Design review of a minibinder against an ArsR-family regulator

The target is an ArsR-family transcriptional regulator from Pseudomonadota, or possibly one domain of it. The site is mostly helical, with neighbouring loops, and mixes hydrophobic side chains with polar and charged ones.

Target sequence: MSRSLQHPTRDQIDLPMVLDCLSDPTRLAIVYTLAQHERAATELCCGDFNALSGKSNLAYHFAKLRESGLMLTRIVGTNRLMKLRREDLDARFPGLLDAVIKSAARDAKRLQIPDVETVGAG

Starting binder, 69 residues: MSREEFLRILRRFYRLLGEAAYELFRVIVRLFKGEPPEDARNFFRALKDFLEEYGIDPSEFPGFDDRNV

This is the structural model for those sequences.
Amino acid sequence: MSRSLQHPTRDQIDLPMVLDCLSDPTRLAIVYTLAQHERAATELCCGDFNALSGKSNLAYHFAKLRESGLMLTRIVGTNRLMKLRREDLDARFPGLLDAVIKSAARDAKRLQIPDVETVGAG
Amino acid sequence: MSREEFLRILRRFYRLLGEAAYELFRVIVRLFKGEPPEDARNFFRALKDFLEEYGIDPSEFPGFDDRNV
């Protein structure tokens, strides 16, 4: 699968890479936000995260998230939609994603994780 | 991964999450060493042992209840 969007297979997802990726405040905030919208009727797109960082800096963070296996990016029309690779992460590292989200939620204010405007959720 | 890289990751998570990293550290111990104790006091002892196995001084993470160390 050598398309323009490179994603590791489930078996290629590496624990140290995932942990290193998540140990950044911007990427942790992105993951937390994606988790809060996992059950929303619409998926988040790149523009929904503009408050976190500048556009080119976000592209770097999104690439890191995709390359680590934390995030799946899909192209639908002109939109790049993003979601957590929950099924793969839960299969590879049971409990890890939920622990990260739970820890981030307990200290979201101290982390200065910005509120992302609702984008069709709920 | 190297001990230095692992330590750097743990320090960054602690800086980001402080004591809220408890659940994350608990999962990391499980993934590396097997199921940790459910009791909090016994878990902090296991975490201390895990950190020392990697050559990491547990006092680098004081928010994890120094009184149990």

The binder's first helix lies along target Leu19, Asp20, Leu22 and Ser23. Its second helix follows the target from Phe93 to Ser103 and also reaches target Leu15 and Leu19. Below, residues belong to the binder unless marked as the target's. Every structure and every effect on binding is computed, not measured.

1. Should the binder carry Leu16Tyr, Glu23Lys and Leu31Ala, its predicted affinity falls sharply. Originally, first-helix Leu16 rests against target Ser23, Asp24, Pro25 and Leu111, while in the second helix Glu23 meets target Lys102 and Leu31 covers target Leu15 and Phe93. The mutant cannot be placed reliably, so crowding, charge repulsion and lost hydrophobic contact are only possible causes.

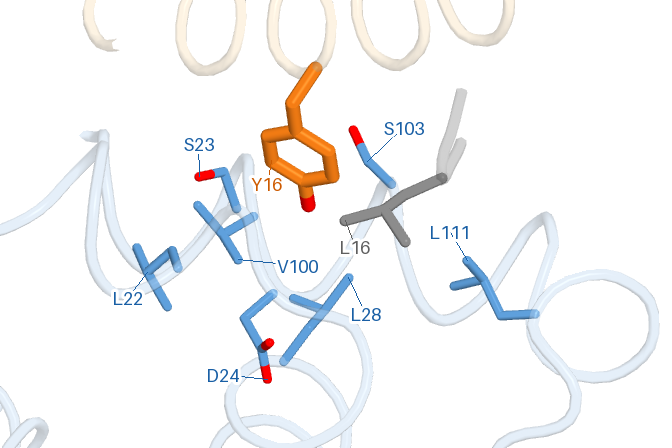
Leu16Tyr overlaid on the earlier pose near target Ser23 and Leu111, with the old side chain gray, the new one orange and target residues blue. In every panel, a dashed line is a polar contact in that particular model; the discussion ignores those that don't recur across predictions.

2. The Ile9Met, Arg12Leu, Arg30Leu mutant's affinity is estimated to be far below that of the running best, still the starting design. Ile9 sits against target Leu19 and Asp20, and Arg12 and Arg30 hydrogen-bond to the target backbone at Ser23 and Pro94, respectively. Leucine side chains cannot make those bonds, which may be why no dependable binding mode emerges.

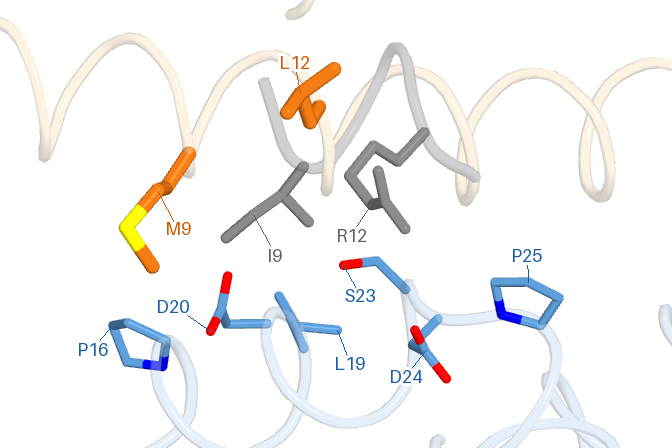
Ile9Met and Arg12Leu overlaid on the earlier pose near target Leu19, Asp20 and Ser23.

3. When you put Leu16Phe, Ala20Leu and Arg30Ala into the binder, predicted affinity drops steeply. Ala20, in the second helix, lies close enough to target Ser103 to hydrogen-bond through its own backbone, so leucine may not fit. The mutant's placement is uncertain, and a ring at 16 or the missing arginine could matter as much.

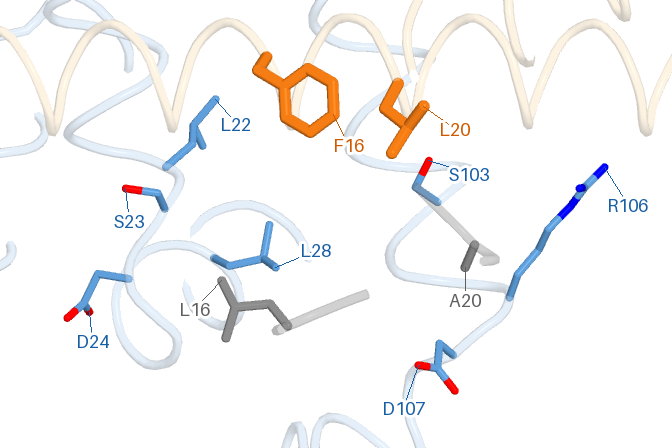
Leu16Phe and Ala20Leu overlaid on the earlier pose near target Ser23, Leu28 and Ser103.

4. According to the modelling, Arg12Val, Leu16Phe and Ala20Lys together greatly decrease binding. The swaps alter two residues resting on target Ser23 and put a long, charged side chain where alanine meets target Ser103. With no trustworthy new contacts, the causes cannot be separated.

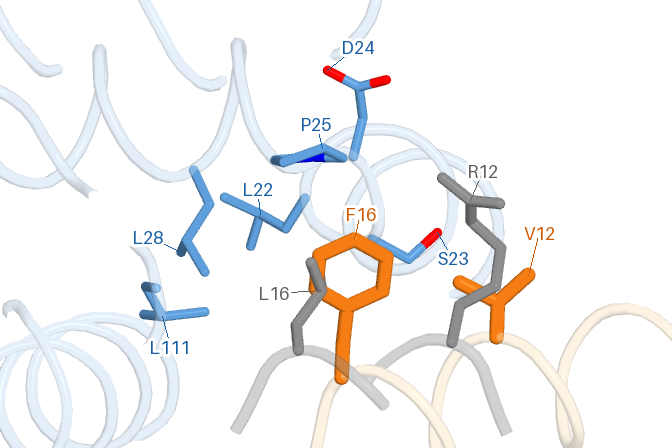
Leu16Phe and Arg12Val overlaid on the earlier pose near target Ser23, Asp24 and Pro25.

5. The change is Ala20Leu, Glu23Met and Phe32Tyr, and the predicted hold on the target is much looser. These second-helix positions originally touch target Ser103, Lys102 and Leu15, respectively. Bulk at 20 or a hydroxyl beside the target leucine could be costly, but the complex is too poorly defined to tell.

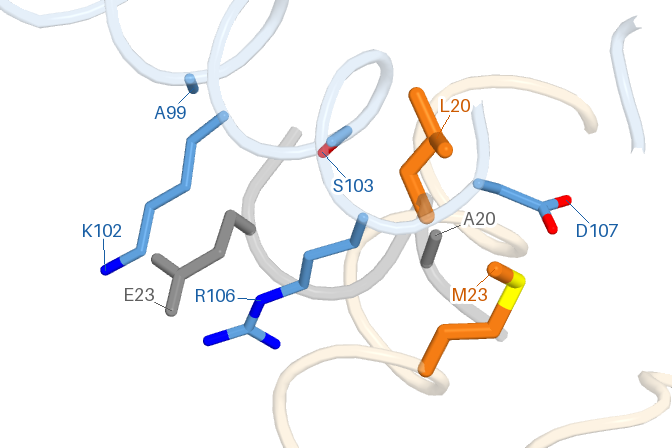
Ala20Leu and Glu23Met overlaid on the earlier pose near target Lys102 and Ser103.

6. As a mutant of the running best, Phe13Tyr with Ala20Leu is predicted to be a far weaker binder. First-helix Phe13 nestles among target Leu19, Leu22 and Ser23, where an added hydroxyl might be buried without a partner. The mutant finds no convincing position. Ala20Leu is again a suspect, though it is not isolated.

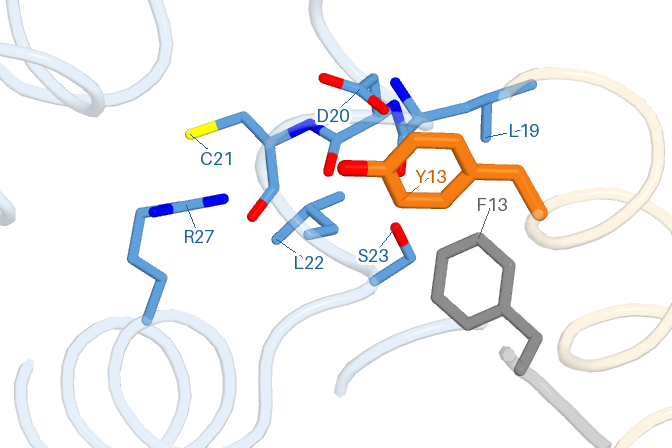
Phe13Tyr overlaid on the earlier pose near target Leu19, Leu22 and Ser23.

7. Should the binder carry Arg15Tyr, Glu23Arg and Leu24Phe, its affinity is expected to fall a long way. Arg15 only grazes target Arg110, whereas Glu23 lies against target Lys102 and Leu24 against target Val100. The new contacts are unresolved, but arginine could repel the lysine, and phenylalanine may be too large for the space at 24.

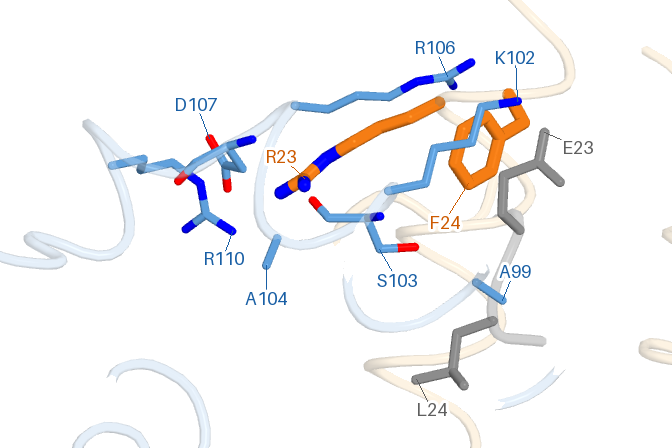
Glu23Arg and Leu24Phe overlaid on the earlier pose near target Ala99, Lys102 and Arg106.

8. The Leu17Tyr, Phe32Arg mutant's affinity is estimated to be lower than that of the running best. First-helix Leu17 touches target Leu28, Ser103 and Leu111. Of these, tyrosine keeps only target Leu28, while reaching target Leu22 and hydrogen-bonding to its backbone. Arg32 gives up the contact with target Leu15, and Ala20 loses its bond to target Ser103. These losses appear to outweigh the gains, which include Phe6 meeting target Pro16.

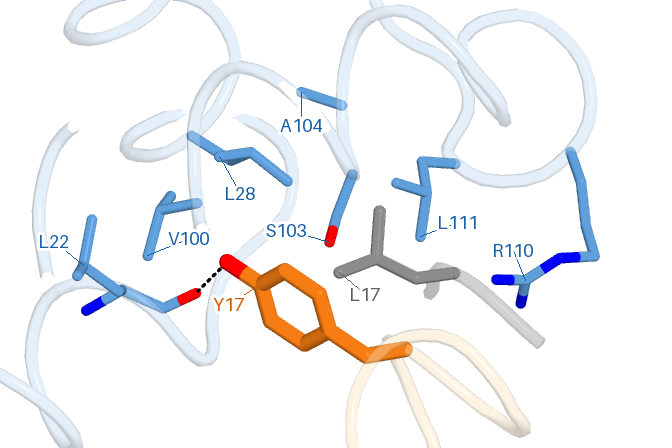
Leu17Tyr among target Leu22, Leu28, Ser103 and Leu111.

9. When you put Ile9Val, Leu16Ala and Arg30Lys into the binder, computed affinity falls heavily. Each swap shortens a contacting side chain: at target Leu19 and Asp20, around target Pro25, and at target Pro94, respectively. Lost reach is a plausible cause, although the mutant's own geometry is unreliable.

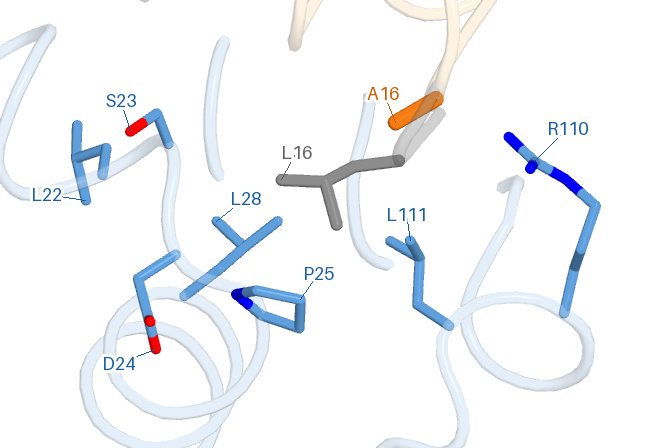
Leu16Ala beside target Ser23, Pro25 and Leu111.

10. According to the prediction, Ala20Leu, Arg30Glu and Leu31Val decrease binding severely. Besides enlarging the residue facing target Ser103, they remove the hydrogen-bond donor for target Pro94 and shorten the side chain covering target Leu15 and Phe93. Valine also suits helices less well than leucine. No clear arrangement emerges to show which matters most.

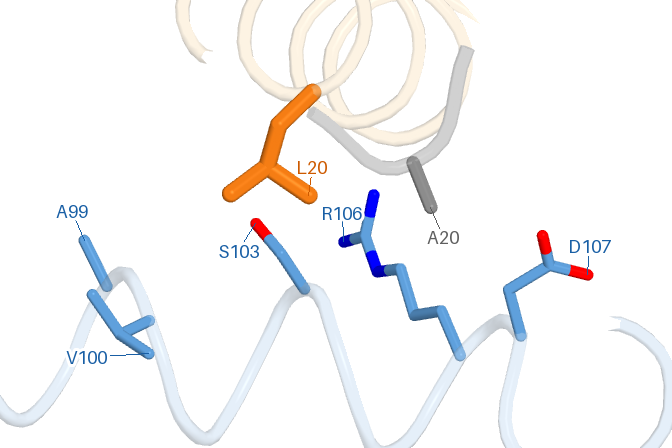
Ala20Leu overlaid on the earlier pose near target Ala99, Ser103 and Arg106.

11. The change is Glu23Arg with Arg30Lys, and the modelled hold is far looser. Arginine reverses the charge next to target Lys102, and lysine may not reproduce the bond from Arg30 to target Pro94. Both explanations rest on the old contacts, since the new ones are undetermined. The starting design remains the running best.

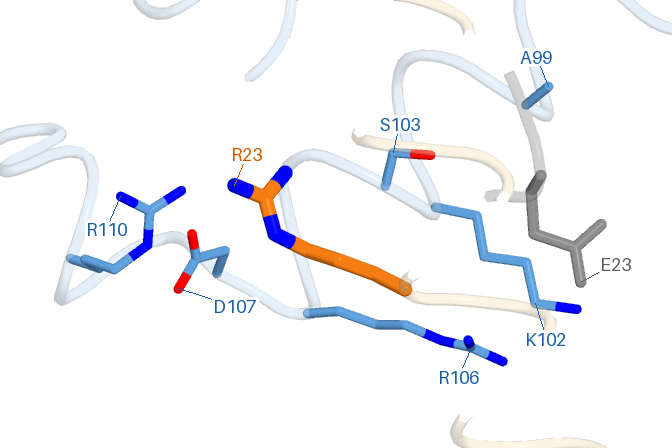
Glu23Arg overlaid on the earlier pose near target Lys102 and Arg106.

12. As a mutant of the running best, Phe13Tyr with Leu16Phe and Leu24Phe is expected to be a much weaker binder. All three enlarge side chains already in contact, near target Leu19, Pro25 and Val100, respectively. Overfilling would explain the result, but the predicted placement is too doubtful to confirm it.

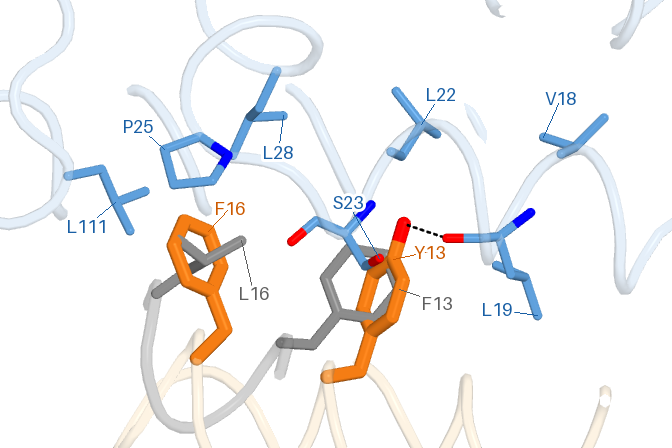
Leu16Phe and Phe13Tyr beside target Leu19, Leu22, Ser23 and Pro25.

13. Should the binder carry Leu17Phe, Ala40Phe and Asn68Tyr, its predicted affinity rises sharply. Phe17 keeps leucine's contacts with target Leu28, Ser103 and Leu111 and adds target Ala104. In the third helix, Phe40 reaches target Leu15, Pro16 and Leu19, where alanine makes no lasting contact. Loop position 68 stays unengaged. Elsewhere, Phe6 meets target Pro16 and Arg12 gains a hydrogen bond to target Ser23, while Leu16 leaves target Asp24 and Val27 leaves target Leu96. Broader hydrophobic coverage probably helps, though no single swap can take the credit. All three carry forward in the new running best.

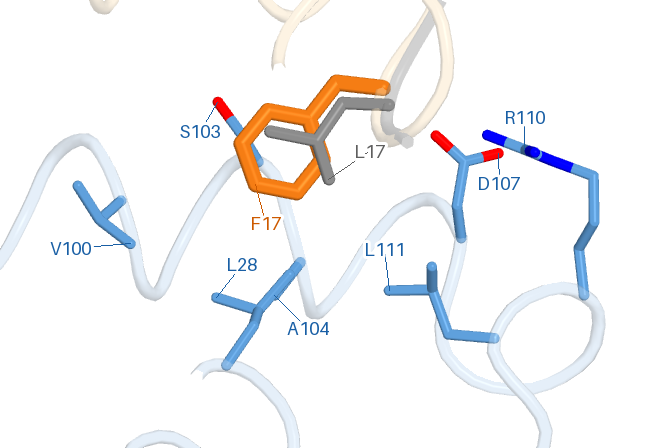
Leu17Phe among target Leu28, Ser103, Ala104 and Leu111.

14. The Arg12Lys, Leu16His mutant's affinity is estimated to be far below that of the new running best. Lys12 still touches target Ser23 but lacks arginine's hydrogen bond to it and its salt bridge with target Asp20. His16 keeps the backbone bond to target Arg110 yet loses target Ser23 and Leu28, and Phe13 slips off target Leu19. New contacts from Leu24 and Val27 to target Leu96 apparently do not compensate.

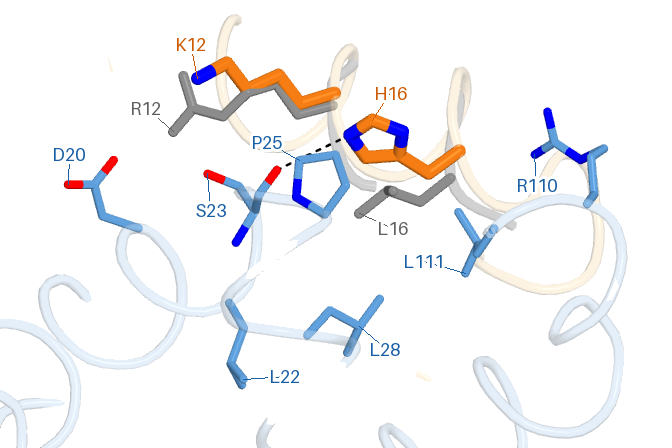
Leu16His and Arg12Lys beside target Asp20, Ser23, Pro25 and Leu28.

15. When you put Arg3Lys and Phe13Leu into the binder, predicted affinity falls. First-helix position 3 has no persistent target contact with either side chain. Leu13 retains target Ser23 but loses target Leu19 and Leu22, and Leu16 parts from target Leu111. Losing the ring's hydrophobic surface is the likelier cause.

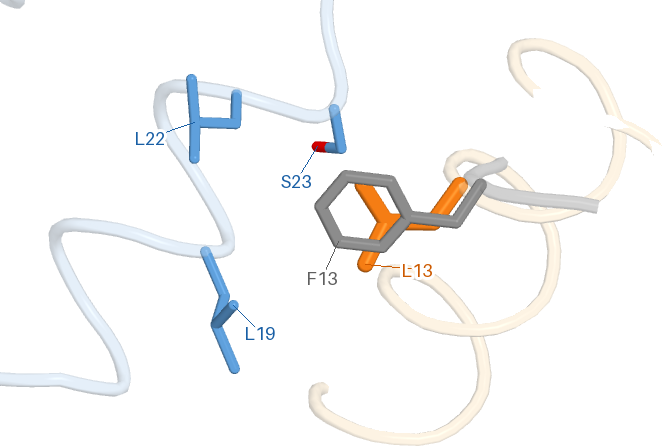
Phe13Leu beside target Leu19, Leu22 and Ser23.

16. According to the modelling, Ile9Leu, Phe13Val and Leu24Phe greatly decrease binding. Leu9 preserves the contacts with target Leu19 and Asp20, and Phe24 extends from target Val100 to target Ala99 and Ser103. Val13, however, only brushes target Leu19 and Ser23 and misses target Leu22. A gap at 13 seems likely to contribute, though crowding at 24 cannot be excluded.

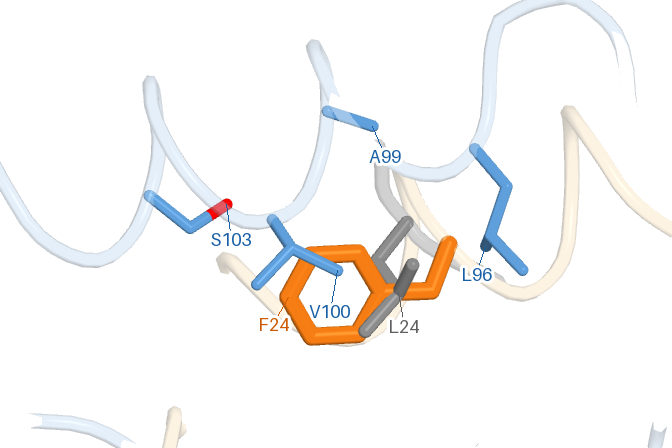
Leu24Phe beside target Leu96, Ala99, Val100 and Ser103.

17. The change is Ile28Leu with Ser59Ala, and the predicted hold is tighter. In the second helix, Ile28 touches target Leu19 and Leu96, whereas leucine keeps only the former. Loop position 59 has no stable contact before or after. The contacts do not explain the gain, though leucine's greater preference for helices might contribute. Both swaps are kept.

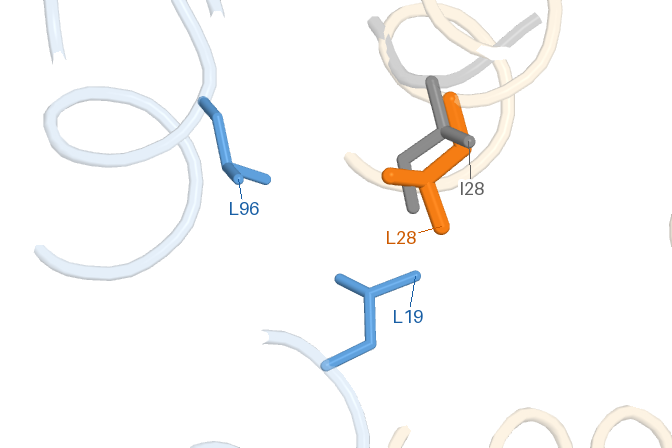
Ile28Leu beside target Leu19 and Leu96.

The best design overall carries Leu17Phe, Ile28Leu, Ala40Phe, Ser59Ala and Asn68Tyr. It is predicted to bind far better than the start, with a confidently modelled interface.

Final sequence: MSREEFLRILRRFYRLFGEAAYELFRVLVRLFKGEPPEDFRNFFRALKDFLEEYGIDPAEFPGFDDRYV

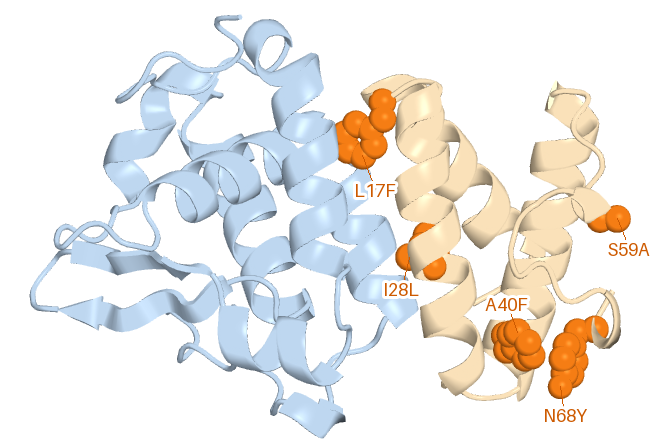
The final complex, with the target pale blue, the binder pale orange and side chains that differ from the start as orange spheres.

The predictions favor a closely fitted hydrophobic face on the first two helices. On the first, this means Ile9 and Phe13 over target Leu19, Leu16 against target Pro25, and Phe17 between target Leu28 and Ala104. On the second, it means leucines at 24, 28 and 31, facing target Val100, Leu19 and Phe93, respectively, with Phe32 on target Leu15. Phe40 arrives with the large gain, but its contacts do not persist in the final complex, so its role is uncertain.

Around that face, the predictions favor arginine at 12 for target Asp20 and Ser23, arginine at 30 for the backbone of target Pro94, and a small residue at 20. They disfavor mutants that shrink or hydroxylate Phe13, replace Leu16, enlarge 20 or 24, shorten 31, or put positive charge at 23 or 32. Because every mutant combines swaps, each of these preferences remains an inference.